A leucine flanked by a glutamine and a second leucine marks this site, on a loop of aminodeoxychorismate/anthranilate synthase component II from Bacteroidota. The binder is a nanobody. All structures and binding outcomes here are computed, not measured.

Target sequence: MILIVDNFDSFTYNLVDYFNQLGEECEVIRNDISPNVLDKGKYSALVLSPGPGKPEEAGYLMEFIKSFENELPILGICLGHQAIAKYFGADVKKAIKPMHGKLSGIHPLTEDELLEGINQAFNVVRYHSLVVGSLENTLLRPLASSNENENMIFKHQLLPIYGIQYHPEAALTEHGLKILSNWNAMVKRKSEGIENKL

Starting nanobody: QVQLVESGGGLVQAGGSLRLSCAASGFTISDYATGWYRQAPGKQRELVAAIASNGGTHYADFVKGRFTISRGNAKNTVYLQMNSLSVEDTAVYYCATALEDRPFFIDDLYWGQGTQVTVSS

Predicted complex (target, then binder):
Amino acid sequence: MILIVDNFDSFTYNLVDYFNQLGEECEVIRNDISPNVLDKGKYSALVLSPGPGKPEEAGYLMEFIKSFENELPILGICLGHQAIAKYFGADVKKAIKPMHGKLSGIHPLTEDELLEGINQAFNVVRYHSLVVGSLENTLLRPLASSNENENMIFKHQLLPIYGIQYHPEAALTEHGLKILSNWNAMVKRKSEGIENKL
Amino acid sequence: QVQLVESGGGLVQAGGSLRLSCAASGFTISDYATGWYRQAPGKQRELVAAIASNGGTHYADFVKGRFTISRGNAKNTVYLQMNSLSVEDTAVYYCATALEDRPFFIDDLYWGQGTQVTVSS
């Protein structure tokens, strides 16, 4: 079961629909519910939804990252992407140009399992006025960028954590379901060995 | 053969300091991300500090400026300088590295054997 933290986003149930198409059940909770009351063993992964405002002002969003960073795979989308970046020491700053539902070209910077079957630039829907920066001094590795060299995808080098700045759940985003399928395939390969066997 | 060996643990009084070392052999440690993890009795292993291949660092929130991760490339070694230690820091400390581009889970990392840190009150 995938846990989705809803940051009061109008399109959270588009994410639910995409994961249901991939054969996954989802539990949706709002960001005003503390992670401390949850049974972590119930979930296979954590998804952080889009939402308004700054990540540090979105209820328990930052606390969800802290509570689960050593427990579950995490995928952050838009606001969730920015929250992960902030948590791991990157900057969240004004975008070069705010995006209000426009198609924008992005391109892969390197190979990764998340981008399996995607090796050329593609068009995505973006709804944001903030982007991440200063990734070079963090454990977050850039995987894709916009034509203005703004980060669009990153992964953590040591933890199973990805961030996507754009909206894979939007109908006009190319490869939206494919990228979520690639992520879900990595989640499903988990051998449950969260135990440390050293 | 790939190997990570931790050292520098021991018994220390609260408020004291220790310097942990993670010596790597069989690969160049600066080509990969390396993390220090700890495990207290009855608890899960948790990330303490990490250093990226490009030198970027991250610290768990409970570190609160007390610890510093660094890398000595000439010695192929990653260090954890631990200052202002408290009883809550008592644990086995492990280093781990992402030797392949695809560590999705903690079990996919290359782990050292661990070194015990015990902080007395």

Numbering runs sequentially along each chain, not by an antibody scheme. That leucine is target L158, and binder A33 in CDR1 initially rests against it and Q157. CDR2 meets target L139 and its neighbours, while CDR3 reaches P73, P160 and M186. Each trial edits the current lead, the best design so far.

## Trial 1: position 105

What does F105G do in CDR3?

Result: Predicted affinity increases greatly, and this becomes the current lead. The phenylalanine lay against target P73 and K190, whereas glycine only grazes L158, L159 and P160. Losing packing does not explain a gain; perhaps the ring crowded the interface, or glycine lets the loop bend more favorably.

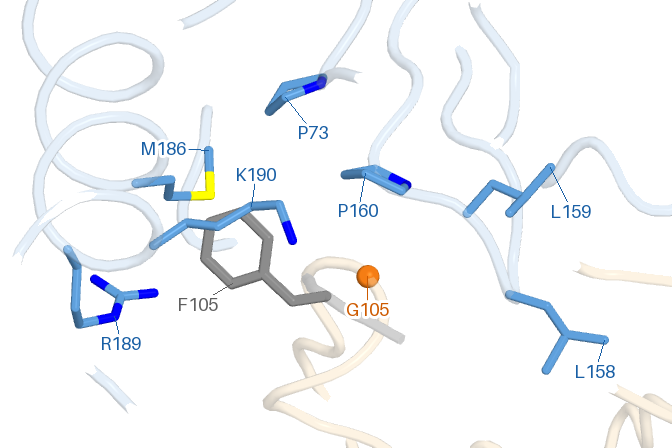
F105G near target P73, L158 and K190, with the old side chain gray, the new residue orange and target residues blue. Here and below, any dashes link polar atoms that lie close in one sampled model; the discussion ignores those that don't recur across predictions.

## Trial 2: positions 35 and 105

How does G35R+G105T, in CDR1 and CDR3, fare?

Result: The predicted effect is strongly negative, so both glycines stay. Each lightly touched target L158, and the variant cannot be placed reliably on the target. Larger side chains may not fit here, though either edit could be responsible.

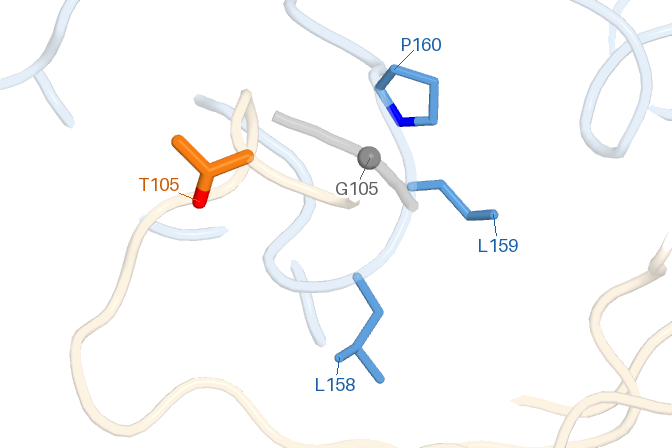
G105T near target L158, L159 and P160, with the variant laid onto the earlier pose.

## Trial 3: position 56

What follows from G56A in CDR2?

Result: The predicted effect is positive, and the edit is kept. Glycine scarcely reached target N137, while alanine sits against both N137 and T138. Its methyl group probably fills a small space beside this target loop.

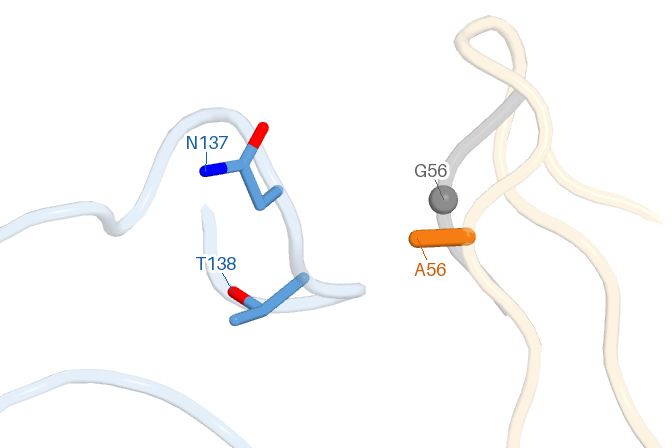
G56A beside target N137 and T138.

## Trial 4: position 101

What happens with D101P in CDR3?

Result: Predicted affinity is essentially unchanged, and the current lead stands. Aspartate formed a salt bridge with target R141; proline makes no consistent contact. Binder H58 also trades packing on target Y87 for L139. The salt bridge may be worth little, or proline's rigidity may offset its loss.

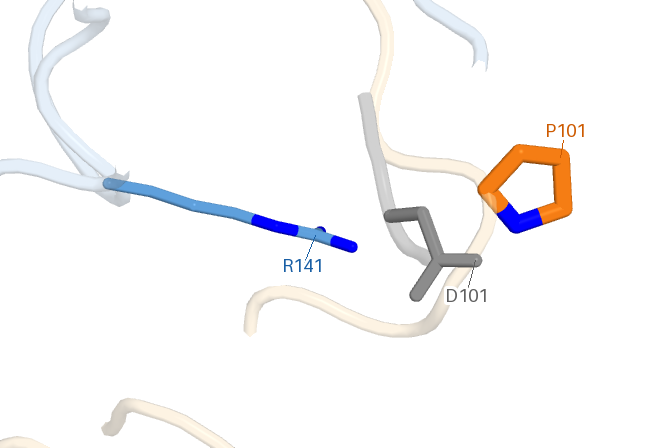
D101P beside target R141.

## Trial 5: positions 103 and 107

How does CDR3 respond to P103K+D107E?

Result: Predicted affinity increases, and both edits carry forward. Position 103 keeps its backbone hydrogen bond to target K155. The longer acid at 107 brushes target R189 and K197 as well as K190, a positively charged group that should suit it. Binder R102 gains a backbone-to-backbone hydrogen bond with target E113, while binder F104 leaves V187. Neither edit can be credited alone.

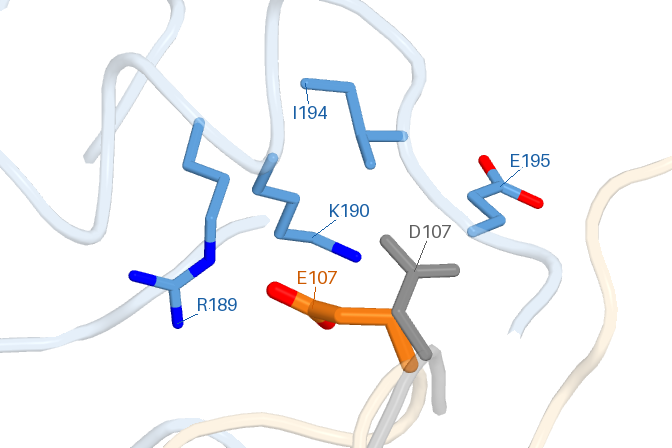
D107E near target R189 and K190.

## Trial 6: positions 58 and 109

What is the effect of H58N+L109Y, in CDR2 and CDR3?

Result: Predicted affinity decreases, and the pair is dropped. Histidine hydrogen-bonded to target E69 and leaned on Y87 and F88; asparagine meets L139 instead. Position 109 contacts target L158 either way. Binder A52 also loses target L139, and binder D101 its salt bridge. Removing the histidine ring from its aromatic neighbours is a plausible cause, but is not tested separately.

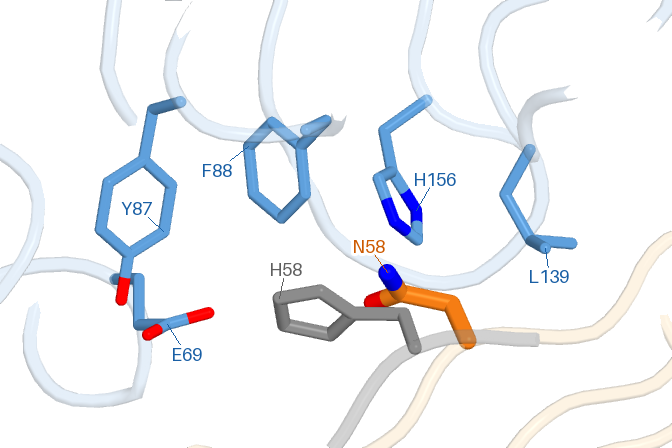
H58N among target E69, Y87, F88 and L139.

## Trial 7: position 106

What does I106R change in CDR3?

Result: The predicted effect is about neutral, so isoleucine stays. It skimmed target L158, L159, P160 and K190, whereas arginine just reaches E113. The pose shifts, parting binder A56 from target T138 and binder D101 from R141 and K155. The contacts do not explain why these losses cost so little.

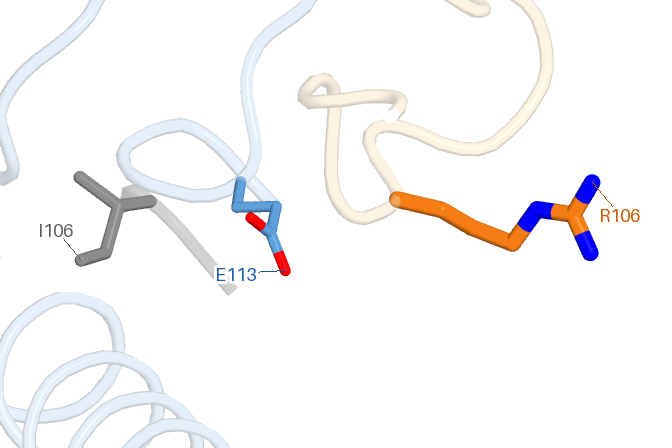
I106R near target E113, with the old binder laid onto the new pose.

## Trial 8: positions 53 and 101

What comes of S53P+D101P, in CDR2 and CDR3?

Result: The pair has a positive predicted effect and joins the current lead. Serine had no stable contact, while P53 lightly touches target Q157. P101 gives up the salt bridge but retains packing against target R141 and the backbone hydrogen bond to K155. Prolines restrict the backbone and may hold these loops in a suitable shape. D101P alone was neutral in trial 4, which hints at a role for S53P, but CDR3 has changed since then.

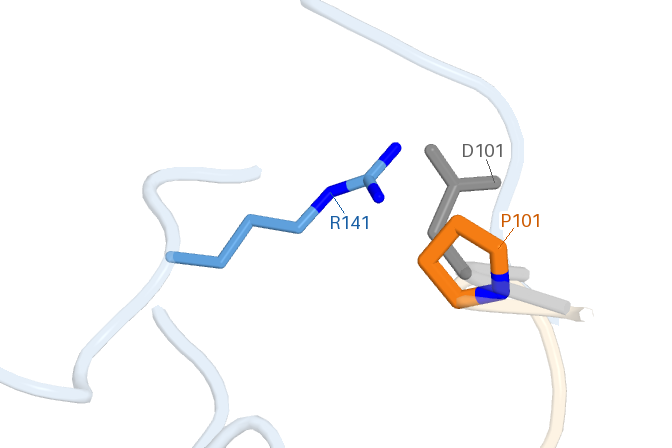
D101P next to target R141.

## Trial 9: position 106

How does I106R fare in CDR3 with these prolines present?

Result: This time predicted affinity decreases, and the edit is discarded. Light contacts with target L158 and P160 give way to equally light ones with N70 and I194. A stiffer loop might accommodate a long, charged side chain less easily, although such faint contacts settle little.

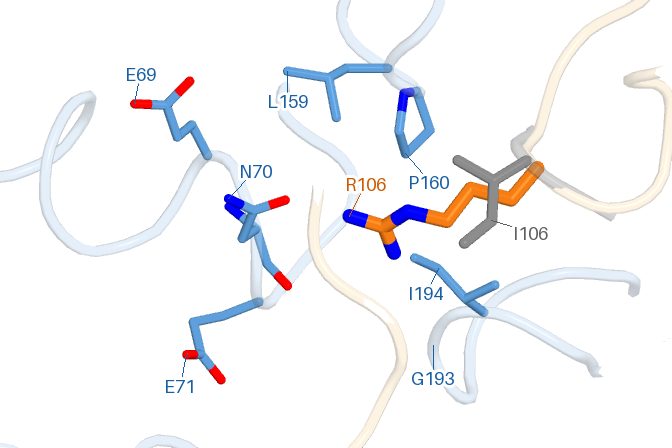
I106R near target N70, P160 and I194.

## Trial 10: positions 56 and 104

What happens when A56S+F104Y adds a hydroxyl each to CDR2 and CDR3?

Result: The predicted effect is negative, and neither edit is kept. Serine replaces alanine's packing on target N137 and T138 with a hydrogen bond to the N137 backbone. Tyrosine bonds to the backbone of target P160 and keeps the other contacts of phenylalanine except P73. Binder E107 also loses its packing against target K190. Hydroxyls must shed water to enter an interface, so the new bonds may not repay that cost and the lost packing.

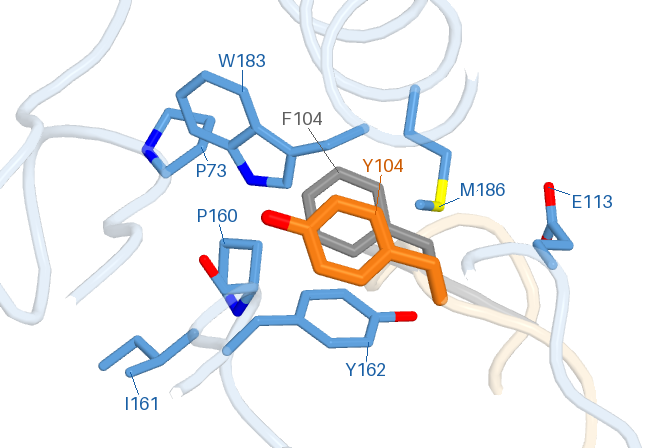
F104Y among target P73, P160, Y162 and M186.

## Trial 11: positions 33 and 107

Where does A33S+E107D, in CDR1 and CDR3, leave the design?

Result: Predicted affinity decreases, leaving the current lead in place. Serine keeps alanine's packing against target Q157 and L158 and adds a hydrogen bond to Q157. Aspartate hardly reaches target K190, on which glutamate rested. The shorter reach or a polar group beside L158 could account for the decline.

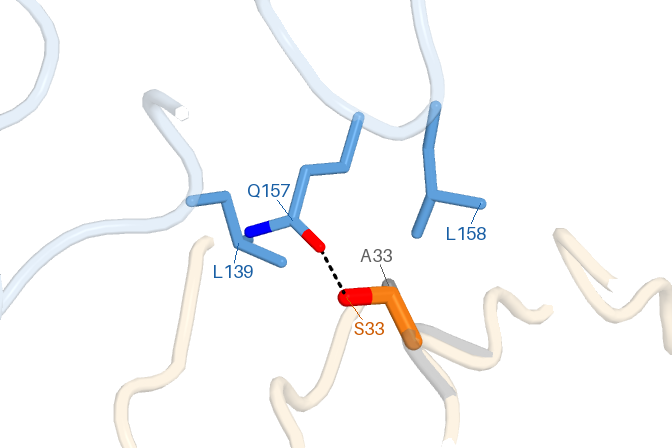
A33S beside target L139, Q157 and L158.

## Trial 12: position 102

What does R102S do in CDR3?

Result: Predicted affinity holds about level, and arginine is retained. Serine loses the packing against target E111 but preserves the backbone-to-backbone hydrogen bond with E113. This suggests that the main chain matters more here than the side chain.

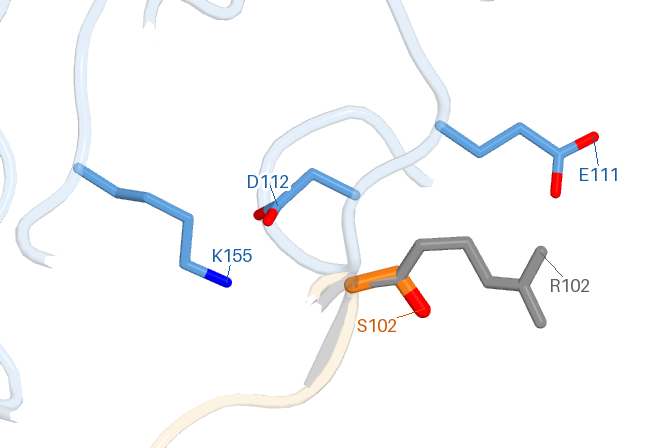
R102S near target E111, D112 and K155.

## Trial 13: position 103

How does K103H in CDR3 play out?

Result: Its predicted effect is negative, so lysine stays. Histidine keeps the backbone bond to target K155 and adds packing and a hydrogen bond at Q157. Binder R102 gains a salt bridge with target E116, and binder F104 regains V187. However, binder Y37 and R102 lose their hydrogen bonds to the backbones of target L158 and E113, and binder P101 leaves R141. These losses apparently outweigh the gains.

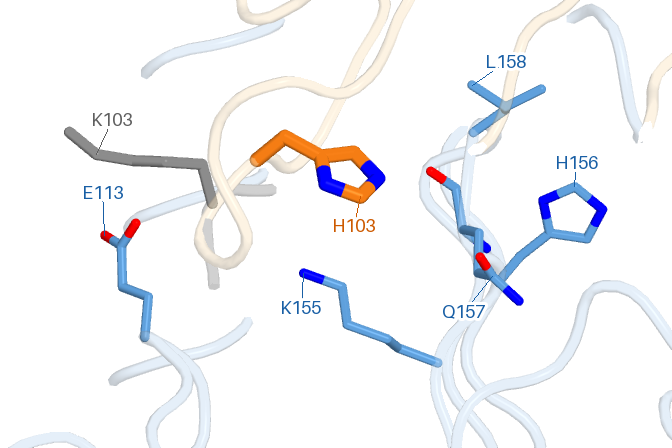
K103H near target E113, K155, Q157 and L158.

## Trial 14: positions 35 and 107

What follows from G35A+E107G, in CDR1 and CDR3?

Result: Predicted affinity decreases sharply, and both edits are dropped. Alanine presses on target L158, which glycine only brushed. Position 107 loses its charge and its packing against target K190, leaving a faint contact with K197. Crowding at L158, loss of the acid, or both may be to blame.

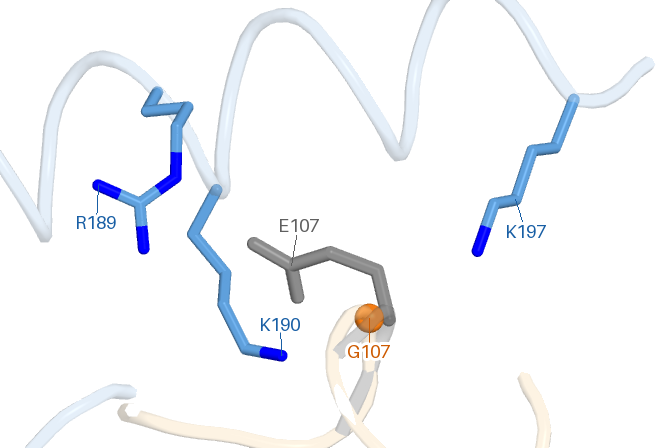
E107G near target R189, K190 and K197.

## Trial 15: positions 35 and 106

What is the effect of G35L+I106L, in CDR1 and CDR3?

Result: The predicted effect is large and negative, and the current lead is unchanged. Both original residues lightly touched target L158, with I106 also near P160; the variant has no dependable pose. All three variants that enlarge G35 do very poorly, suggesting little room there, although each carries a second edit.

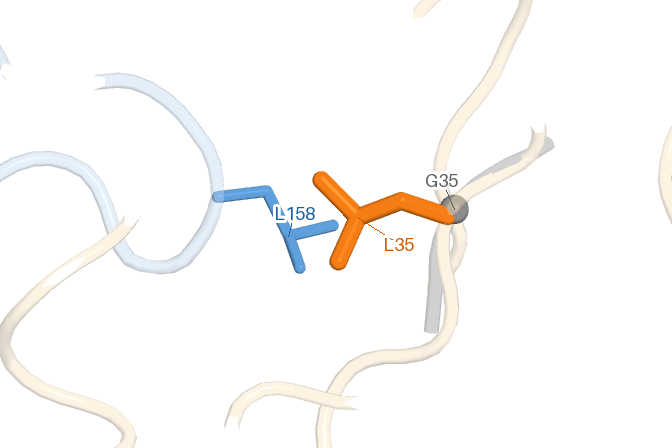
G35L beside target L158, with the variant laid onto the earlier pose.

## What the target wants

The best design overall comes from trial 8 and carries S53P+G56A+D101P+P103K+F105G+D107E. Its predicted affinity is far above that of the start, and its interface is modelled with confidence.

Final nanobody: QVQLVESGGGLVQAGGSLRLSCAASGFTISDYATGWYRQAPGKQRELVAAIAPNGATHYADFVKGRFTISRGNAKNTVYLQMNSLSVEDTAVYYCATALEPRKFGIEDLYWGQGTQVTVSS

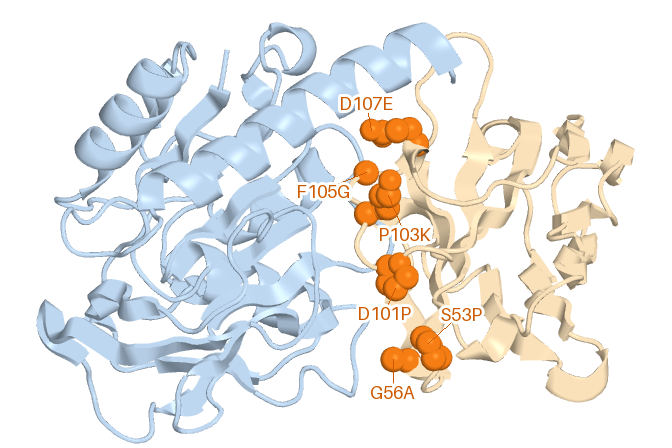
The final complex, with the target pale blue, the binder pale orange and side chains that differ from the start as orange spheres.

Around target L158, the predictions favor small binder residues: glycine at 105, the only large gain traced to a single edit, and probably glycine at 35 and alanine at 33. Binder L109 packs against this leucine, while framework Y37 bonds to its backbone and framework L47 meets target L159.

In CDR2, they favor compact nonpolar side chains, with A56 against target N137 and T138, alongside A50 and A52 on L139. Binder H58 offers both a polar partner for target E69 and a ring for Y87 and F88.

In CDR3, the favored design puts phenylalanine at 104 on the hydrophobic patch of target P73, P160, Y162 and M186, and glutamate at 107 within reach of K190. The backbone of binder residues 101 to 104 bonds to target K155 and E113, and prolines at 53 and 101 are favored as a pair.

The predictions argue against bulk at 35 or 105, histidine at 103 and arginine at 106. Less certainly, since the edits were paired, they disfavor hydroxyls at 33, 56 and 104: an extra hydrogen bond need not raise predicted affinity when existing packing is lost.